# Antibody substitutions at the sHSP domain of an Arabidopsis protein

The target is the sHSP domain of AT-rich interactive domain-containing protein 3 from Arabidopsis thaliana.

Target sequence, whose residues are cited without a prefix: VTVVDVGPPADWVKINVQRTQDCFEVYALVPGLVREEVRVQSDPAGRLVISGEPENPMNPWGATPFKKVVSLPTRIDPHHTSAVVTLNGQLFVRVPLEQLE

Starting antibody Fv, with heavy (H:) and light (L:) chains each numbered sequentially: VH: QVQLVQSGAEVKKPGASVKVSCKAFGYTSTNYLIHWVRQAPGQGLEWVGWIYLKNGFTNYAQKFQGRVTMTRDTSISTAYMELSRLRSDDTAVYYCARDPSGILRLDIWGQGTMVTVSS VL: DIQMTQSPSSVSASVGDRVTIACRASESISTKLNWYQQRPGKAPQLLIYAASKLQSGVPSRFSGSGSGTDFTLTINSLQPEDFATYYCQQLDLASGTFGGGTKLEIK

Every structure and every change in binding here is a prediction, not a measurement.

## CDR-L3 and CDR-H3 at the target's strands

In step 1, H:G102R + L:L93H is a large predicted loss for binding. In the starting design, our first incumbent, the backbone of H:Gly102 hydrogen-bonds to Arg94, and L:Leu93 lies against Ser82, Ala83, Val84 and Phe92. The variant has no reliable modelled pose. Placing an arginine near Arg94 and placing a polar ring on a largely nonpolar patch are both plausible causes.

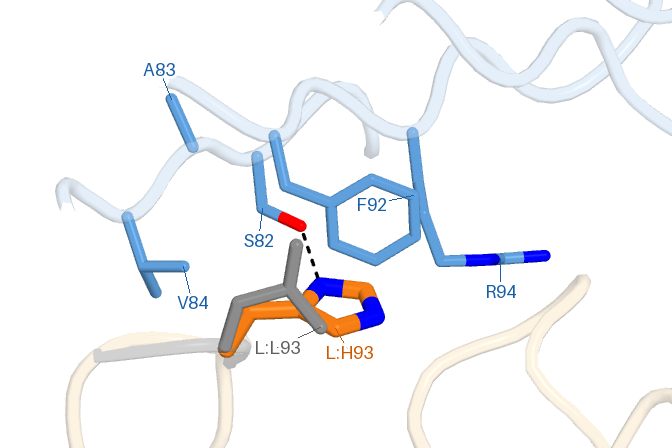
Close-up of L:L93H, with the old side chain gray, the new one orange, and target residues Ser82, Ala83, Val84, Phe92 and Arg94 blue. In every panel, a dashed line is a polar contact in that particular model; the text counts only contacts that most of the models share.

Step 2 tries L:L93N + L:A94V, and predicted affinity worsens sharply. L:Ala94 originally only grazes Ala83, and neither new residue can be placed with confidence. Both steps so far replace L:Leu93 with something polar, which suggests that the leucine matters, although neither changes it alone.

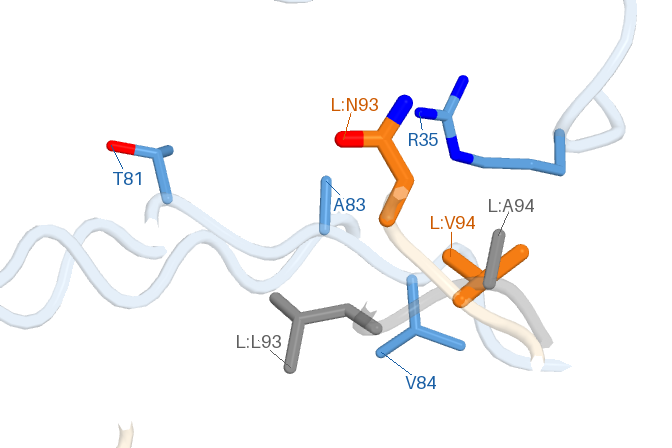
L:L93N + L:A94V, with the old binder laid onto the new pose, beside target Arg35, Thr81, Ala83 and Val84.

## CDR-H2 over Glu25, Tyr27 and Phe92

In the H:W50E + H:N55Y variant of step 3, the binder's modelled hold is far weaker. H:Trp50 normally covers Val84, while H:Asn55 hydrogen-bonds to Tyr27. No dependable pose emerges, so we can only infer that a charge beside valine, a bulky ring in place of a small amide, or both, fit poorly.

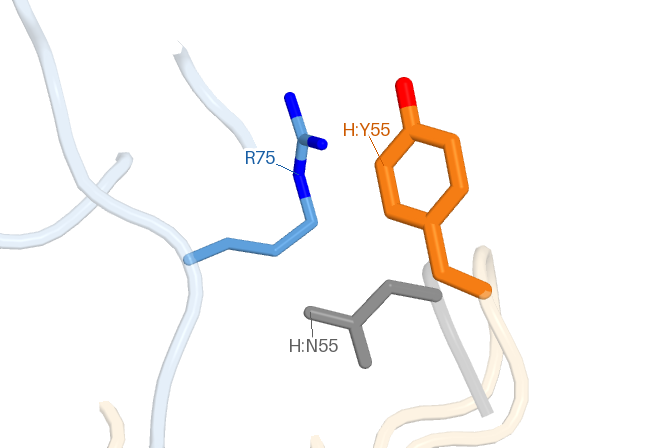
H:N55Y near target Arg75, with the old binder superimposed on the new pose.

With H:Y52I in place in step 4, the target is predicted to be engaged far worse than by the incumbent. H:Tyr52 hydrogen-bonds to Glu25 and rests against both Glu25 and Phe92. Isoleucine offers neither a flat ring nor a polar group, and the pose becomes uncertain. Here the loss belongs to one position, and the starting design stays.

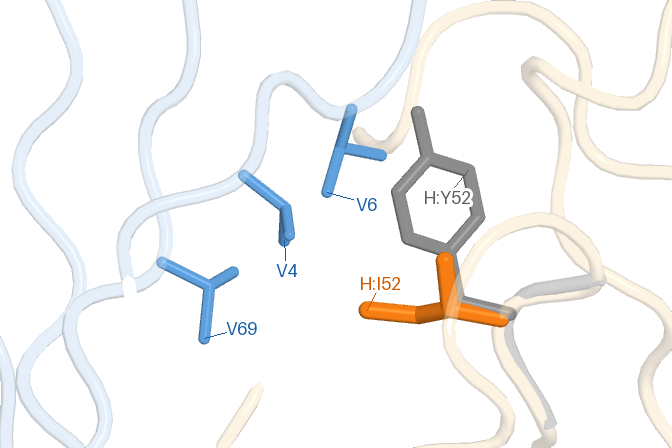
H:Y52I, with the old binder overlaid on the new pose, near target Val4, Val6 and Val69.

For step 5, modelling suggests that H:F57I + H:R105A brings a large gain in affinity, and this variant becomes the incumbent. H:Phe57 spans Tyr27, Thr86, Gln90 and Phe92, whereas isoleucine keeps only Tyr27. Neither H:Arg105 nor its replacement contacts the target steadily.

Elsewhere, H:Trp50 reaches Phe92, H:Leu104 meets His80, and H:Asp99 forms a salt bridge with Arg94. The contact of H:Asn59 with Val84 goes, as do the hydrogen bonds from H:Gly102 to Arg94 and from L:Lys53 to Gln99. Less bulk in CDR-H2 or less positive charge in CDR-H3 may let the loops settle differently, but the two effects cannot be separated.

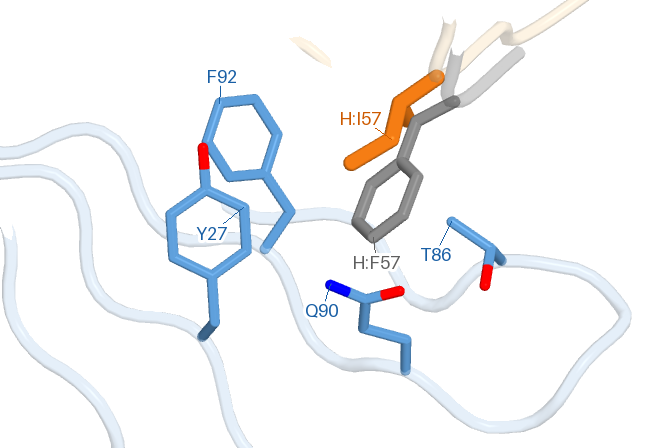
H:F57I beside target Tyr27, Thr86, Gln90 and Phe92.

## CDR-H3 and the surrounding loops

In step 6, H:S101V + H:L104D is a large computed loss for binding. H:Ser101 gives up its hydrogen bond to Thr20 as valine leans on Asp22 and Cys23. Replacing H:Leu104 trades contact with His80 for a salt bridge to Arg94, while H:Asn31 leaves Thr20 and L:Ala50 leaves His80. A new salt bridge thus guarantees nothing, perhaps because stripping water from a charge is costly and Arg94 already has a partner.

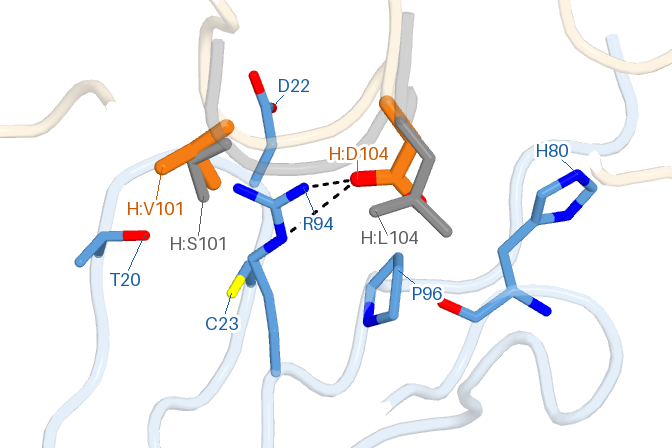
H:S101V + H:L104D among target Thr20, Asp22, Cys23, His80, Arg94 and Pro96.

Step 7 tries H:I57L + L:L91F, and predicted affinity is about maintained, so the incumbent stays. H:Leu57 touches Phe92 instead of Tyr27, and L:Phe91 just brushes Arg94, where leucine had no steady contact. H:Trp50 loses Val84 and L:Ser30 loses its hydrogen bond to His79, with no evident net cost.

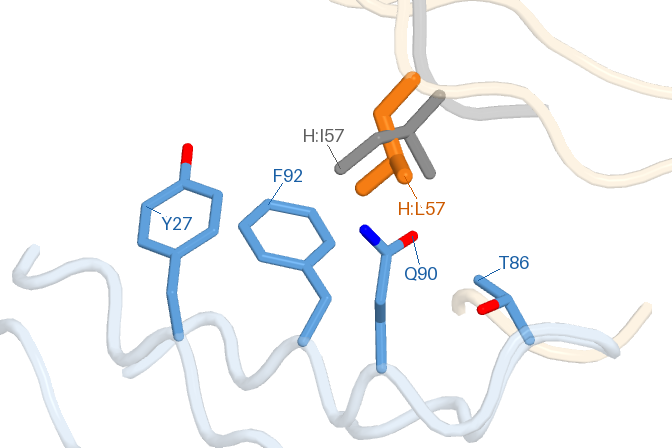
H:I57L with target Tyr27, Thr86, Gln90 and Phe92.

In the H:S101L + L:A50N variant of step 8, the predicted hold is weaker. H:Leu101 lies against Thr20, Cys23 and Arg94 but lacks serine's hydrogen bond. L:Asn50 keeps alanine's contact with His80 and adds a hydrogen bond to it. Further contacts form with Arg94 and Glu101, yet L:Leu93 loses a backbone hydrogen bond to Ser82. The larger side chains may disturb how the binder sits.

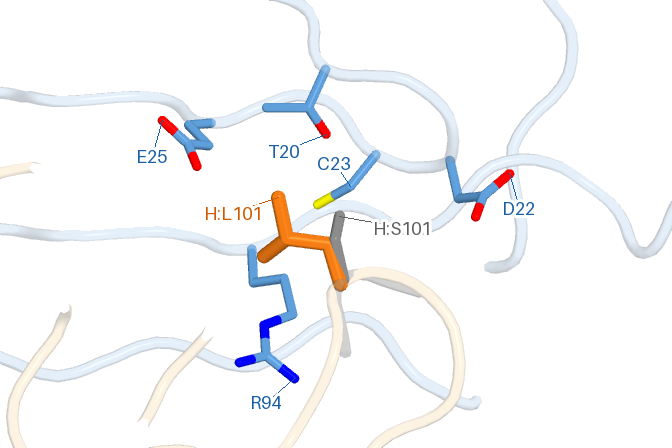
H:S101L among target Thr20, Asp22, Cys23, Glu25 and Arg94.

With H:S101Y + H:L104Q in step 9, modelled engagement is slightly worse than the incumbent's. Tyrosine stretches along Thr20 through Cys23, giving up the hydrogen bond to Thr20. Glutamine stays against His80 and hydrogen-bonds to its backbone and to Ser82. L:Lys53 gains Gln99, but H:Ile57 shifts from Tyr27 to Phe92, L:Leu93 leaves Val84, and L:Ala50 leaves His80.

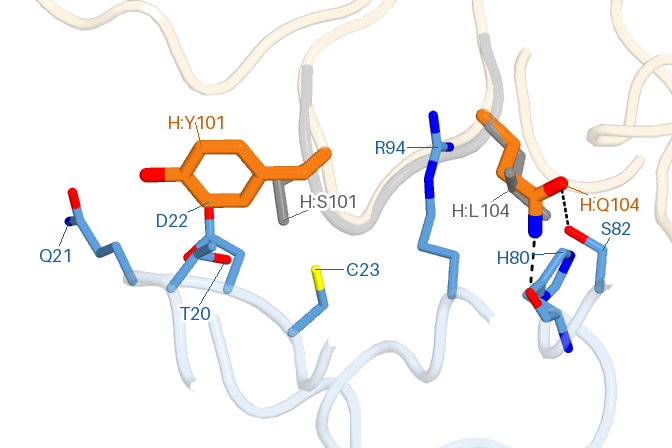
H:S101Y + H:L104Q with target Thr20 through Cys23, His80, Ser82 and Arg94.

For step 10, modelling suggests that the binder gains affinity upon H:L104Q alone, which is carried forward. Glutamine again adds hydrogen bonds to Ser82 and the His80 backbone, and only the contact of L:Ala50 with His80 is lost. A neutral amide plausibly suits this polar spot better than leucine does. Comparison with step 9 also identifies H:S101Y as the costly member of that pair.

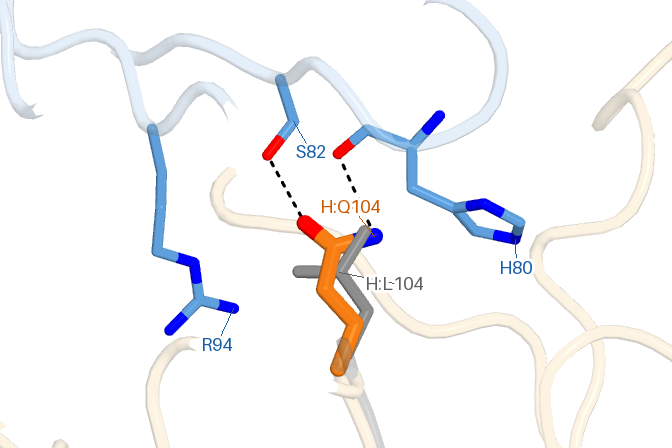
H:L104Q beside target His80, Ser82 and Arg94.

## The CDR-H2 edge near Tyr27

In step 11, H:I57L + H:I103V is predicted to be roughly binding-neutral. Leucine keeps Tyr27 and adds Phe92, while neither H:Ile103 nor valine makes lasting contact. Other shifts, including a salt bridge from L:Lys53 to Glu101, bring no net benefit.

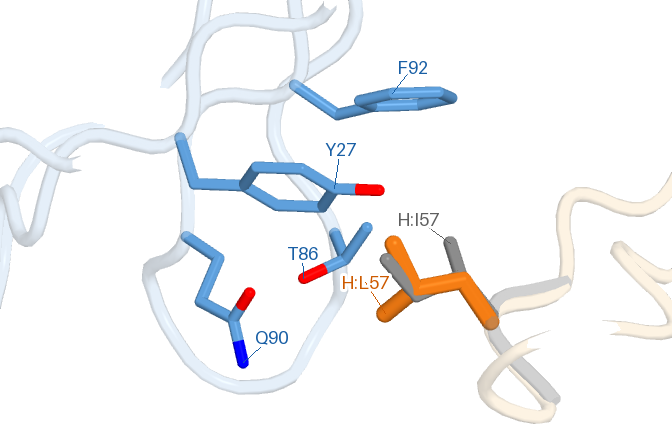
H:I57L against target Tyr27, Thr86, Gln90 and Phe92.

Step 12 tries H:I57L alone, and computed affinity is again maintained. Leucine adds Phe92 to the Tyr27 contact, with nothing else changing. The two aliphatic isomers appear interchangeable here, and H:Ile57 is kept.

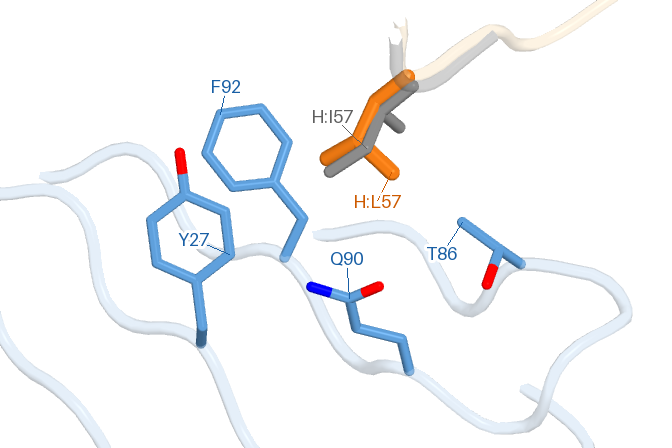
H:I57L and the nearby target residues Tyr27, Thr86, Gln90 and Phe92.

In the H:I57L + H:S101G variant of step 13, the modelled hold is essentially unchanged, and so is the incumbent. Leucine now meets Thr86 and Phe92 instead of Tyr27. Glycine drops serine's hydrogen bond to Thr20 and only skims Cys23, Arg94 and Pro96. That bond therefore looks dispensable, making bulk the likelier problem with the earlier replacements of H:Ser101.

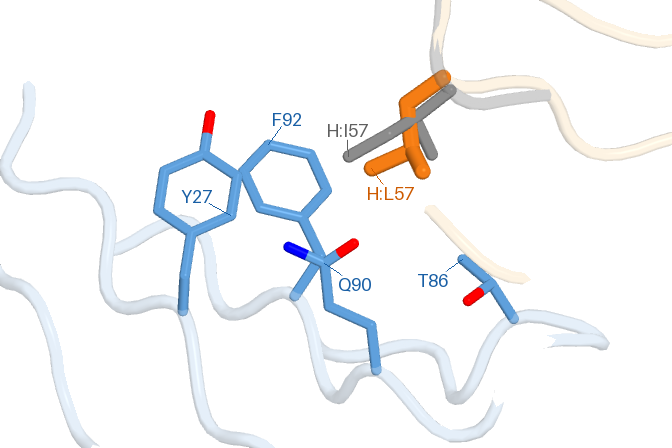
H:I57L facing target Tyr27, Thr86, Gln90 and Phe92.

## Heavy-chain contacts around Arg94 and Glu25

With H:Q104N in step 14, the target is predicted to be engaged about as well as by the incumbent, which stays. The shorter amide hydrogen-bonds to Arg94 instead of His80 and Ser82, and L:Ala50 regains His80. Glutamine's particular partners seem not to be required.

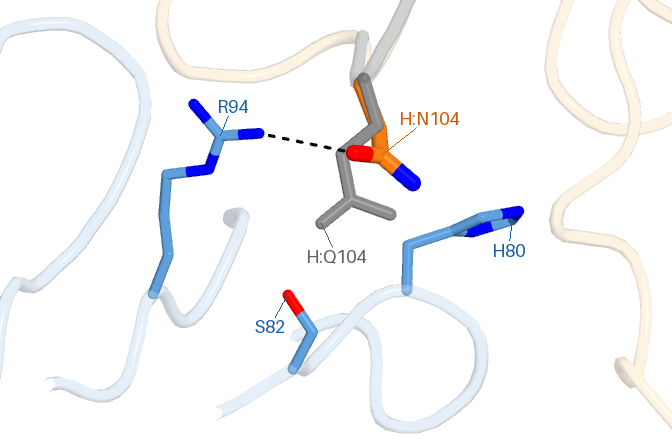
H:Q104N near target His80, Ser82 and Arg94.

For step 15, modelling suggests that the binder loses a little affinity upon H:Y52H. Histidine preserves tyrosine's hydrogen bond to Glu25 and its contacts with Glu25 and Phe92, which may explain why it fares so much better than isoleucine. The small cost may arise nearby: H:Lys54 loses its hydrogen bond to Gln18 and its salt bridge with Glu25. L:Leu93 also slips off Val84.

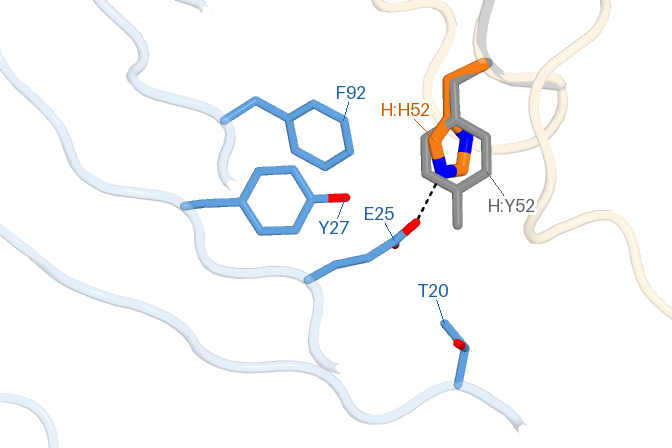
H:Y52H with target Thr20, Glu25, Tyr27 and Phe92.

In step 16, H:L33Y + H:S101R is a predicted loss for binding. H:Leu33 hardly reaches Arg94, whereas tyrosine presses against both it and Phe92. H:Arg101 exchanges serine's contacts with Thr20 and Cys23 for a backbone hydrogen bond with Arg94. Meanwhile H:Asn31 loses Thr20, L:Leu93 loses Val84, and L:Thr31 loses its backbone bond with His80. Crowding or added positive charge near Arg94 could be responsible.

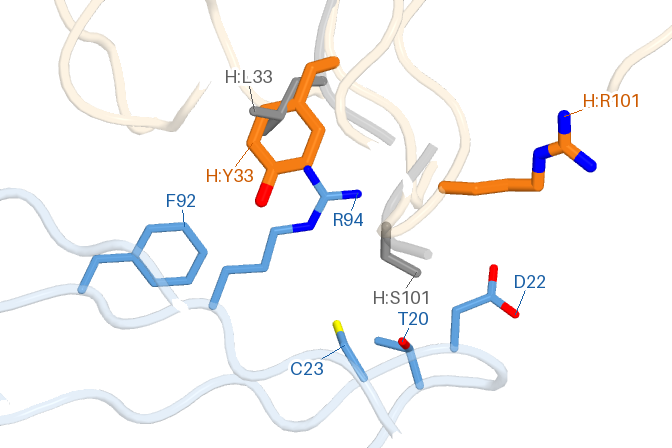
H:L33Y + H:S101R among target Thr20, Asp22, Cys23, Phe92 and Arg94.

## The Val84 patch and the His80 loop

Step 17 tries H:K54T + L:L93F, and predicted affinity worsens greatly. The variant has no trustworthy pose. Threonine cannot reproduce the salt bridge of H:Lys54 with Glu25, and phenylalanine may be too large for the site of L:Leu93 among Ser82, Ala83, Val84, Phe92 and Arg94. Either substitution could account for the loss.

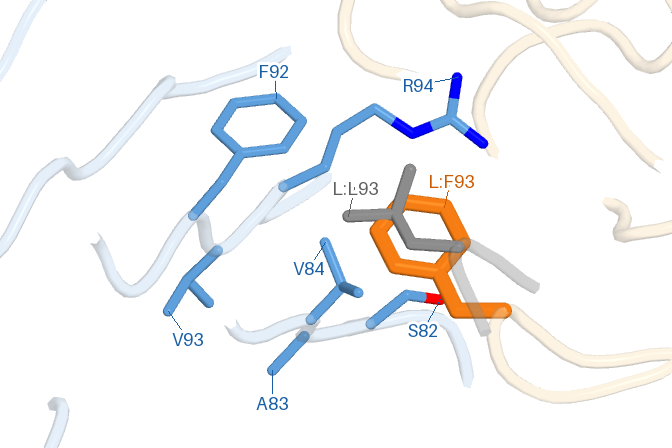
L:L93F beside target Ser82 through Val84 and Phe92 through Arg94.

In the H:N59L + L:A50L variant of step 18, the computed hold is weaker. The leucines turn glancing contacts with Val84 and His80, respectively, into close ones, and L:Lys53 pairs with Glu101. However, H:Asn31 leaves Thr20, H:Ser101 leaves Cys23, and L:Thr31 loses its backbone bond with His80. Filling apparent gaps may displace more useful contacts.

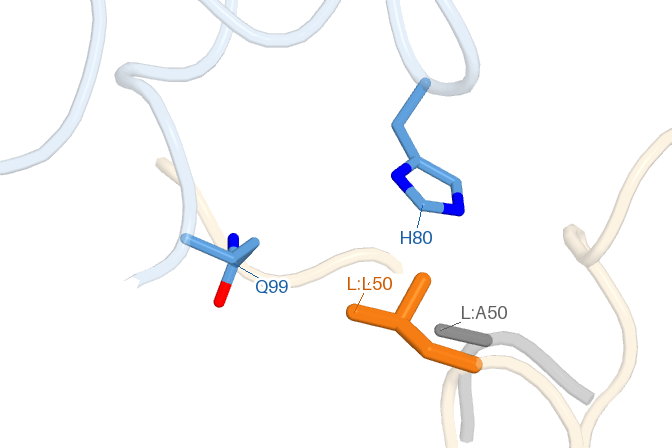
L:A50L next to target His80 and Gln99.

With H:S101G + H:Q104P in step 19, predicted engagement is slightly better than the incumbent's, and both substitutions are kept. The hydrogen bonds these positions made to Thr20, His80 and Ser82 disappear. Glycine merely grazes Arg94, proline grazes His80 and Arg94, and H:Ile103 now settles against His80. The contacts do not readily explain the gain. A flexible glycine and a rigid proline may together favor a suitable loop shape.

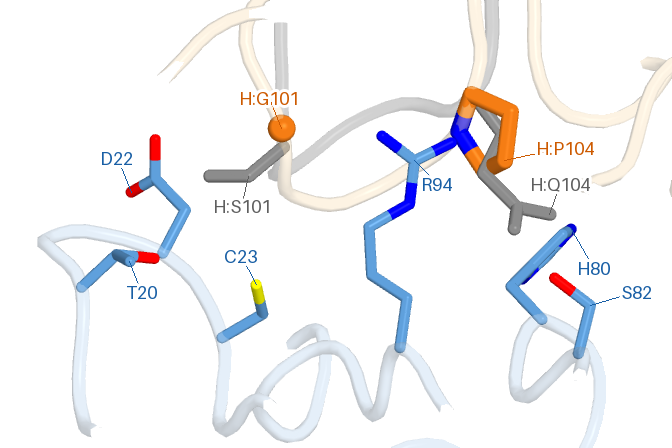
H:S101G + H:Q104P with target Thr20, Asp22, Cys23, His80, Ser82 and Arg94.

## The whole interface

The best design overall is that of step 19, which carries H:F57I + H:S101G + H:L104P + H:R105A relative to the start and is predicted to bind far better, with a confidently modelled interface.

Its sequence: VH: QVQLVQSGAEVKKPGASVKVSCKAFGYTSTNYLIHWVRQAPGQGLEWVGWIYLKNGITNYAQKFQGRVTMTRDTSISTAYMELSRLRSDDTAVYYCARDPGGIPALDIWGQGTMVTVSS VL: DIQMTQSPSSVSASVGDRVTIACRASESISTKLNWYQQRPGKAPQLLIYAASKLQSGVPSRFSGSGSGTDFTLTINSLQPEDFATYYCQQLDLASGTFGGGTKLEIK

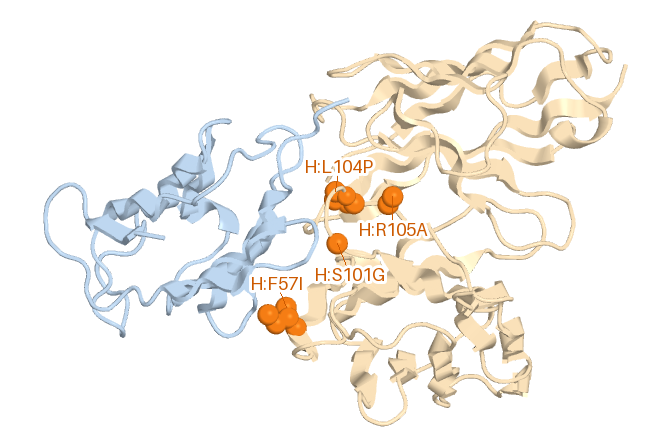
The final complex, with the target pale blue, the binder pale orange, and side chains that differ from the start as orange spheres.

The predictions favor a binder that covers Val84 and Phe92 with nonpolar side chains, here H:Trp50 and L:Leu93, and supplies polar partners around them. Position H:52 does best with a ring that can hydrogen-bond to Glu25, with tyrosine slightly ahead of histidine. H:Lys54 pairs with Glu25, H:Asn55 with Tyr27, and H:Asp99 with Arg94, while L:Ser30, L:Thr31 and L:Lys32 hold the loop from His79 to Thr81. Of these residues, only H:Tyr52 is tested alone; support for the others comes from paired substitutions or modelled contacts.

Around this core, the predictions favor isoleucine or leucine at H:57 together with alanine at H:105, and glycine or serine at H:101. At H:104 they favor a neutral amide, or proline when H:101 is glycine. They disfavor variants that enlarge H:101, put an acid at H:50 or H:104, put arginine at H:102, or replace L:Leu93 with a polar or aromatic residue. They also caution against adding bulk simply to make more contact, since several such variants lose existing interactions and rank lower.